The target was the Protein NO VEIN C-terminal domain-containing protein from Bacillales.

Target sequence: MPVNNRNLRKPDAFLMNEDTVNQAVASFLISKGFDCETPLTGRQHGVDVKAKKNNVSIYVESKGSRKNSAADDEVFDQGQLVNHMAKQIYTLMKYEAANSEWDNIYILANPDIERIRIEYNKVKNTVQKLQFVCMWVQSDNTVIVENPKSMDNLLFDLGIL

Starting minibinder sequence: QRDFIQEIWDAAYELLAILLAYLGNDDDDDDDDDDDDGVSPEAIEAVGKKFAERLQEKYERRQ

Predicted starting complex, target first:
């Protein structure tokens, strides 16, 4: 159940819904030369952002710190943040499991909020072993990339690092 | 020592066990209305198995 940010023991530094996270990530990838796909008729089920450059496809699953329809200073509670991150990871695993191509990158995208960072840090080593990349959206909509070390050269060649 | 692929398999299963515990008790209130939001233990295991097989194949292709 959502809570008011002002009532948290340590309020989030900023509020960001999923649509804003998606827009920031798509803009970042476009600025790096990726072609981003648009839904044919509104938002389709499945991938939040899909992008392609050369022979490499990127699949992004995003979550915000609040609902797109949130009012006032409502944000997700800590249990919801945990569940959303678990869903992001599972959905990316589903995309890889169903994919027939091999040059794919899977990304979790979230606002750079301490409450979300805390949960990610608990699973970070395992998520990186799965070869997933993390994108952290700042309050000014810029993007910080956190990737497995094994992917440094690939991401440099794509212009992401 | 276990090889790198078995370590990835173990990590994937550990994460899926955590996911099952959370998603089975979750009140999902996000704006992403995915028809596959209903997650069963069987679906999680099938995804985990196929994911690990693909990751192993990716590793072997780089050899």
């Amino acid at each position: 159940m959502p809570v008011n940010n002002r009532n948290l023991r340590k309020p989030d530094a900023f509020l960001m819904n999923e649509d804003t996270v998606n827009q920031a990530v798509a803009s970042f990838l476009i600025s790096k030369g990726f072609d981003c796909e648009t839904p044919l008729t509104g938002r389709q089920h499945g991938v939040d952002v899909k992008a392609k450059k050369n022979n490499v496809s990127i699949y992004v699953e995003s979550k915000g710190s609040r609902k797109n329809s949130a009012a006032d200073d409502e944000v997700f509670d800590q249990g919801q943040l945990v569940n959303h991150m678990a869903k992001q990871i599972y959905t990316l695993m589903k995309y890889e499991a169903a994919n027939s191509e091999w040059d794919n990158i899977y990304i979790l995208a979230n606002p750079d909020i301490e409450r979300i960072r805390i949960e990610y840090n608990k699973v970070k080593n395992t998520v990186q072993k799965l070869q997933f990349v993390c994108m952290w959206v700042q309050s000014d909509n810029t993007v910080i990339v956190e990737n497995p070390k094994s992917m440094d050269n690939l991401l440099f060649d794509l212009g992401i690092l | 020592q276990r090889d790198f692929i078995q370590e990835i398999w173990d990590a994937a299963y550990e994460l899926l066990a955590i996911l099952l515990a959370y998603l089975g008790n979750d009140d999902d209130d996000d704006d992403d209305d995915d028809d596959d939001d209903g997650v069963s233990p069987e679906a999680i295991e099938a995804v985990g198995k196929k994911f690990a097989e693909r990751l192993q194949e990716k590793y072997e292709r780089r050899q």

All structures and effects described here were computed, not measured by experiment.

Round 1 introduced A11S/L19M into the binder's first helix, where A11 grazed target T126 and L19 rested against target A86 and Y90. According to the prediction, the pair made the binder no better or worse at holding the target, and the parent sequence was kept. S11 settled against T126, while M19 retained A86 but lost Y90, so small gains and losses may have cancelled.

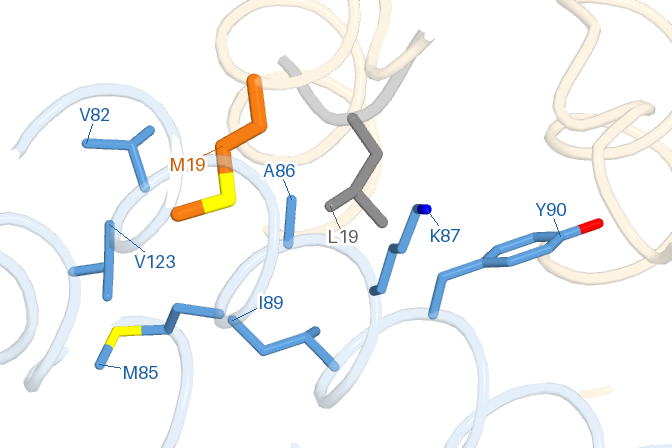
L19M near target A86, I89 and Y90, with the old side chain in gray, the new one in orange and target residues in blue. In every panel, a dashed line is a polar contact in that particular model; a bond that most other predictions lack is treated as absent in the text.

Round 2 made the replacements R54E/E57V in the second helix. R54 had formed a salt bridge with target E96 and hydrogen bonds to the backbone of target E96, N99 and E101, while E57 lay against target W102. The variant was expected to come out behind the parent sequence and was dropped. No reliable pose was obtained. Glutamate at 54 could not donate those hydrogen bonds and would probably repel E96, although its effect was not separated from that of E57V.

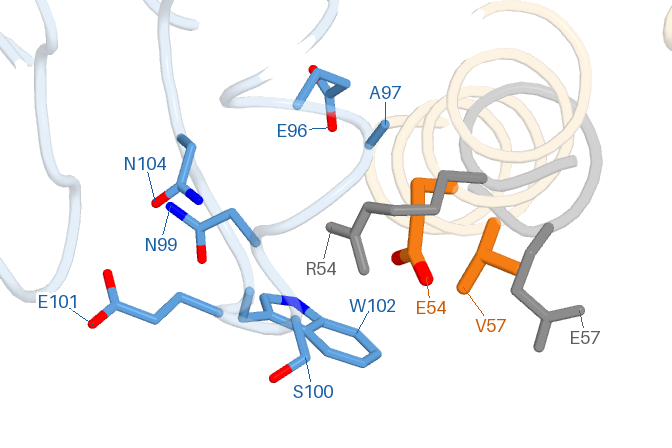
R54E/E57V near target E96, N99, E101 and W102.

Round 3 examined R61A, near the end of the second helix, where the arginine leaned on target W102. The variant was predicted to bind about equally well and was not retained. A61 still reached W102, suggesting that a long, charged side chain was unnecessary here. The pose shifted, adding first-helix contacts with target A86, I89 and V123 but costing binder R54 part of its hold.

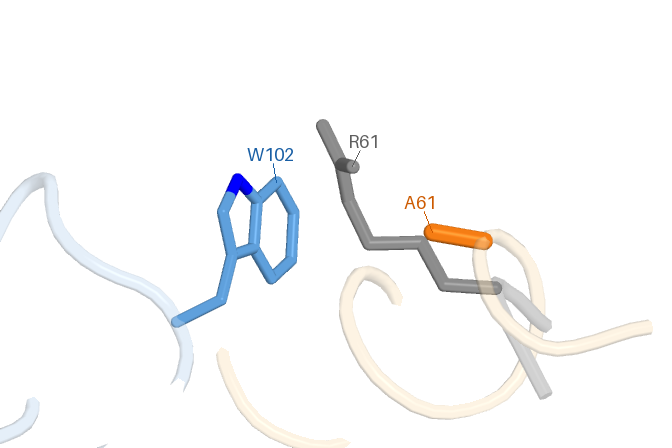
R61A beside target W102.

Round 4 applied D36E to the acidic loop between the helices, where D36 formed a salt bridge with target K94. With this replacement, the modelled binder appeared to hold the target just as tightly, and the parent sequence stayed in place. E36 kept the charge but found no lasting partner, which implied that the salt bridge had contributed little.

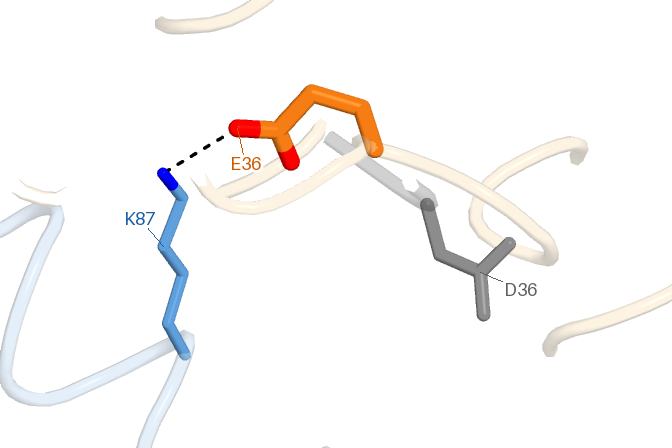
D36E near target K87, with the old binder superposed on the new pose.

Round 5 tested D28Y at a loop aspartate that was paired with target K87. The variant was computed to bind more tightly and became the parent sequence. Y28 gave up the salt bridge and lay against target N83. The pose also shifted, bringing binder L15 and L19 against target M93, and L19 against target I89. The benefit may have come as much from this closer nonpolar seating of the first helix as from the ring itself.

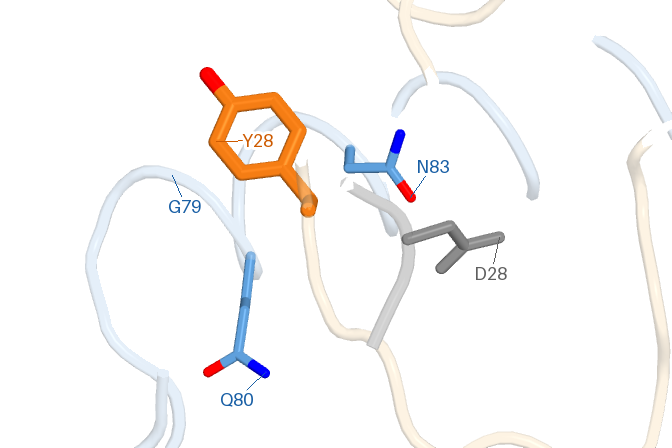
D28Y near target Q80 and N83, with the old binder superposed on the new pose.

Round 6 introduced D31N into the loop, where D31 now made a salt bridge with target K67. In silico, the replacement left predicted affinity essentially unaltered, and it was not carried forward. The uncharged N31 only brushed K67. This ion pair also seemed dispensable, perhaps because a mobile loop gains little from charges that water can solvate equally well.

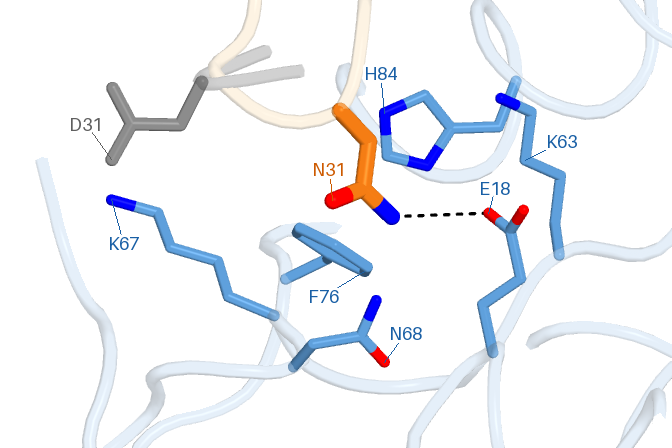
D31N near target K63, K67 and N68, with the old binder superposed on the new pose.

Round 7 combined V39M/I44Y, in the loop and second helix respectively; both original residues rested on target Y90. According to the prediction, the binder became far worse at holding the target, and the pair was discarded. Both new side chains still met Y90, and M39 also reached target K87. However, binder L19 lost Y90, and both L15 and L19 lost target M93. The added bulk may have pushed the first helix aside, though neither replacement was assessed alone.

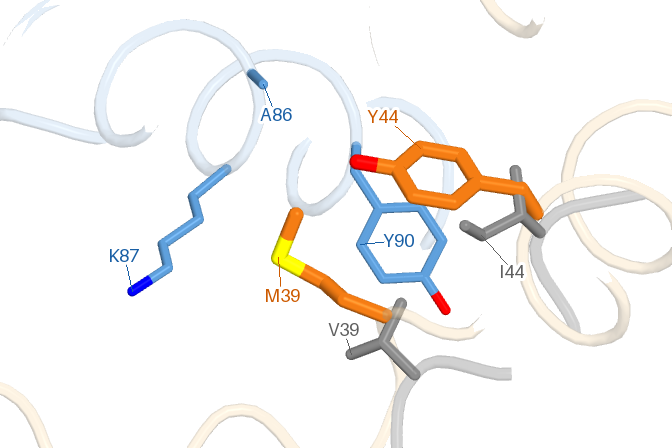
V39M/I44Y near target A86, K87 and Y90.

Round 8 made the replacements D29S/F51L. Loop residue D29 had only skimmed target Q80, whereas F51, in the second helix, sat against target M93, E96, L130 and F132. The variant was expected to fall far behind the parent sequence and was set aside. S29 had no persistent contact, and L51 kept M93 and E96 but fell short of L130 and F132. Underfilling this largely hydrophobic site was the likelier cause, although D29S could not be excluded.

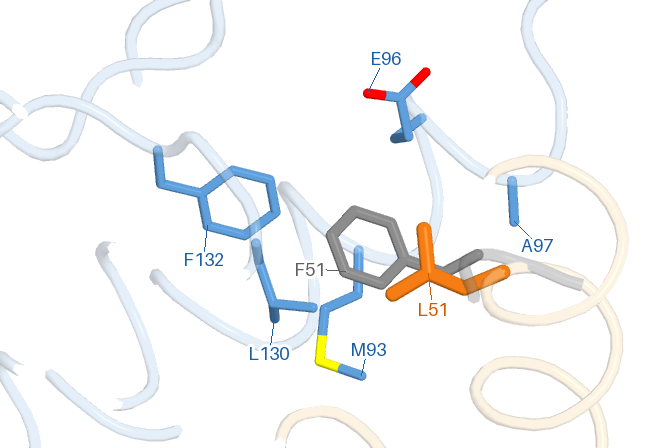
F51L near target M93, E96, L130 and F132.

Round 9 examined A12D/D30V. A12, in the first helix, lightly touched target L130, and loop residue D30 had no regular partner. The variant was predicted to bind much less well and was not kept. It gave no dependable pose, so contacts could not explain the result. A carboxylate beside the nonpolar L130 would plausibly be costly to bury, but the loop replacement may also have contributed.

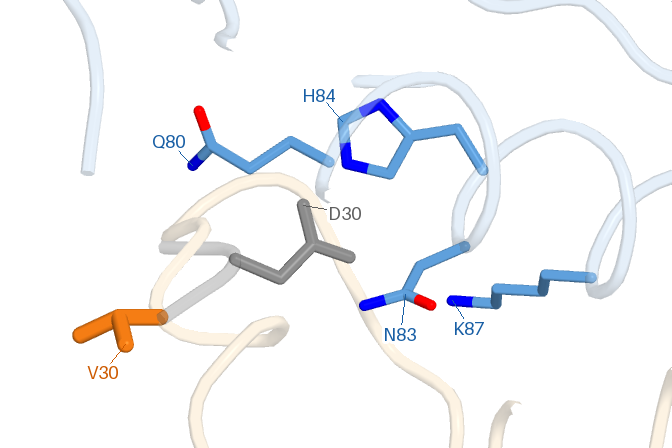
D30V near target Q80, N83, H84 and K87.

Round 10 applied E7Q/R54Y. E7, in the first helix, made no sustained contact, while R54 held its salt bridge to target E96 and its hydrogen bonds to the adjoining backbone. With this pair, the modelled binder appeared to bind far less tightly, and the parent sequence was retained. Again, no reliable pose emerged. Like glutamate, tyrosine lacks arginine's positive charge and array of hydrogen-bond donors, so the loss of R54 was the probable common cause in this round and round 2.

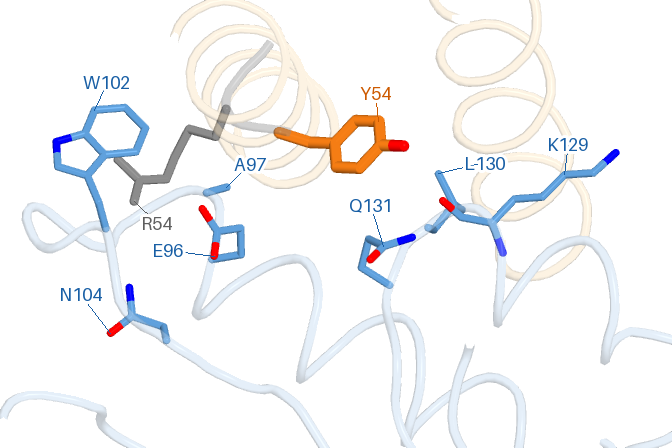
R54Y near target E96, A97 and W102, with the variant superposed on the earlier design's pose.

Round 11 tested L15M/F51Y, one replacement in each helix. L15 lay against target I89, M93, T126 and L130, and F51 against target M93, E96, L130 and F132. The variant was computed to bind more tightly and was adopted as the parent sequence. Both positions kept their partners. The flexible M15 additionally reached target V127, and Y51 formed a hydrogen bond to the backbone of L130. Retaining the ring at 51, unlike in round 8, probably kept the site filled while the hydroxyl added a polar link, but the gain could not be assigned to either replacement.

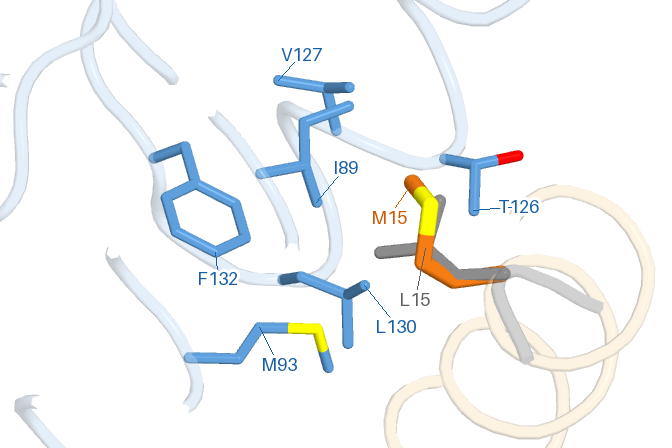
L15M near target I89, M93, T126, V127 and L130.

Round 12 introduced I18F/D36F. I18, in the first helix, contacted target V123, and loop residue D36 by now only grazed target K87. In silico, the pair raised predicted affinity, and both replacements passed into the parent sequence. F18 spanned target V82, A86 and V123, while F36 lay against K87 and target Y90. Binder D31 also gained a hydrogen bond to target H84. The rings probably covered nonpolar surface that had been underused, something glutamate at 36 had not done, though their separate contributions were unknown.

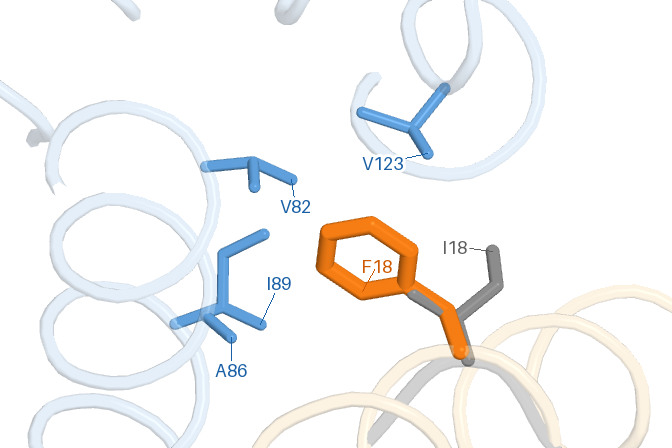
I18F near target V82, A86, I89 and V123.

Round 13 made the single replacement I8G in the first helix, where I8 had only marginal contact with target L130. According to the prediction, it made the binder far worse at holding the target, and it was rejected. G8 had no stable contact, binder L55 lost target L130 and Q131, and binder D30 lost its hydrogen bond to target Q80. So small a direct contact hardly explained so large an effect. Glycine may have destabilized the helix or removed support within the binder.

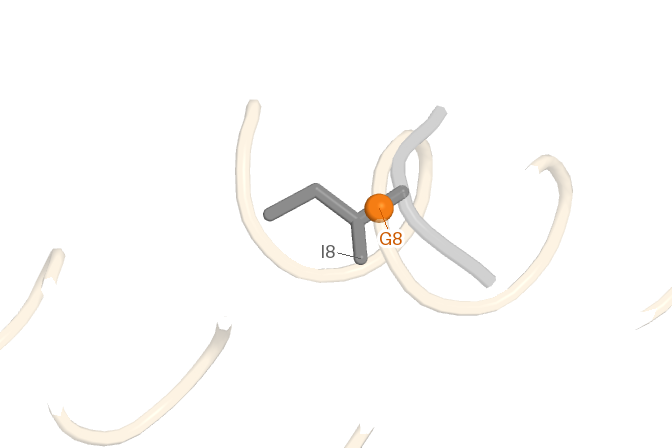
I8G, with no target residue close enough to be drawn.

Round 14 examined A43D in the second helix, at an alanine that just reached target Y90. The variant was expected to come out level with the parent sequence, which was kept. D43 touched Y90 just as lightly, and binder Y28 picked up contacts with target D77 and Q80. The position was probably exposed enough for the new charge to stay solvated.

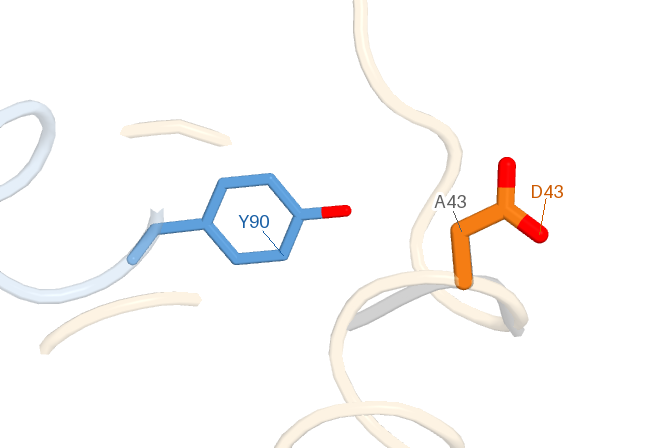
A43D beside target Y90.

Round 15 applied V39L to the loop valine resting on target Y90. The variant was predicted to bind about equally well and was not taken further. L39 preserved that contact, while binder D31 lost a salt bridge to target K63. Tolerance of a somewhat larger side chain here hinted that I44Y had been the more disruptive replacement in round 7, although methionine and leucine need not behave alike.

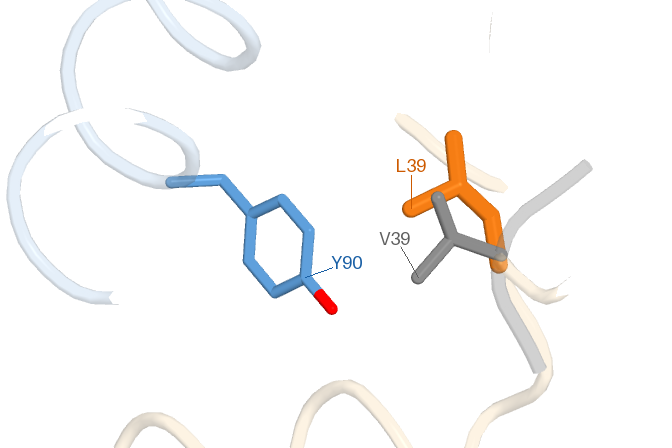
V39L beside target Y90.

Round 16 tested D34P at a loop position without a consistent target partner. With proline there, the modelled binder appeared to bind just as tightly, and the parent sequence was unchanged. P34 likewise stayed clear of the target. Binder D30 switched its hydrogen bond from target Q80 to H84, while D31 lost its bonds to target K63 and H84, suggesting that the loop could rearrange its polar contacts at little cost.

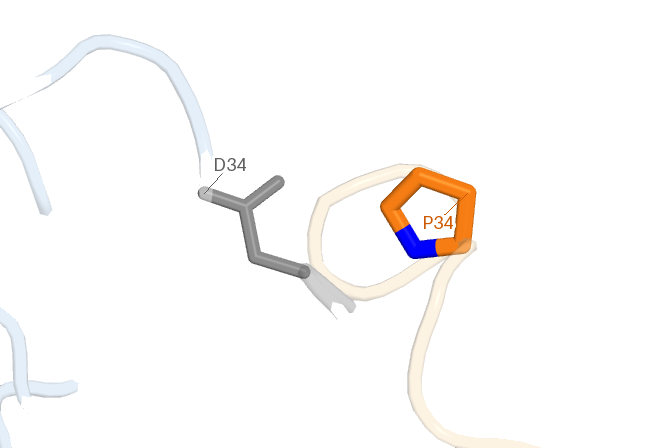
D34P, with the old binder superposed on the new pose and no target residue close enough to be drawn.

Round 17 combined E7Q/I8V in the first helix, where E7 now lay against target K129 and I8 brushed target L130. The variant was computed to bind about as tightly as the parent sequence and was not adopted. Q7 only skimmed K129, and V8 lightly touched K129 and L130. Valine, unlike glycine, presumably preserved enough nonpolar bulk at position 8. The tolerance of E7Q also pointed to R54Y as the main liability in round 10, although the parent sequence had since changed.

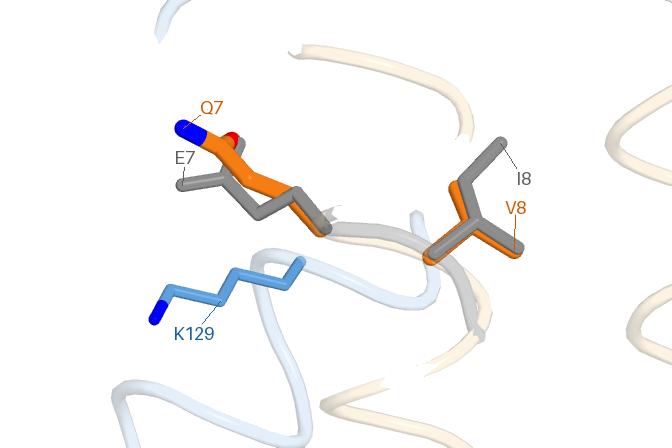
E7Q/I8V beside target K129.

The best design overall was that of round 12, carrying L15M/I18F/D28Y/D36F/F51Y. It was predicted to bind far better than the starting design, and its interface was modelled with confidence.

Final sequence: QRDFIQEIWDAAYEMLAFLLAYLGNDDYDDDDDDDFDGVSPEAIEAVGKKYAERLQEKYERRQ

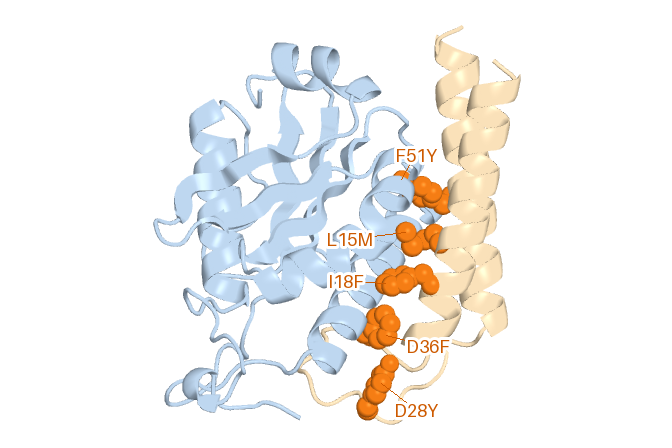
The whole final complex, with the target in pale blue, the binder in pale orange and side chains that differ from the start as orange spheres.

Taken together, the predictions favored broad nonpolar coverage of the target's helical face, joined to a polar anchor. In the first helix, this meant methionine at 15 against target I89, M93, V127 and L130, phenylalanine at 18 over target V82, A86 and V123, and nonpolar residues at 19 and 23 beside target A86 and Y90. Position 51 suited an aromatic ring that reached target L130 and F132, with tyrosine adding a backbone hydrogen bond. Arginine at 54 appeared to be the anchor, engaging target E96 and the neighbouring backbone. In the loop, aromatic residues at 28 and 36 suited target N83 and the K87 and Y90 surface, whereas individual salt bridges seemed expendable. Medium-sized aliphatic residues at 39, 44 and 47 completed the cover of Y90. Of the favored replacements, only D28Y was assessed alone.

The predictions argued against glycine at 8 and, on evidence from paired replacements, against removing R54, shrinking the ring at 51, placing a charge at 12 or crowding target Y90 from positions 39 and 44 together. Binder positions 34, 43 and 61 tolerated the replacements tried but offered no predicted gain.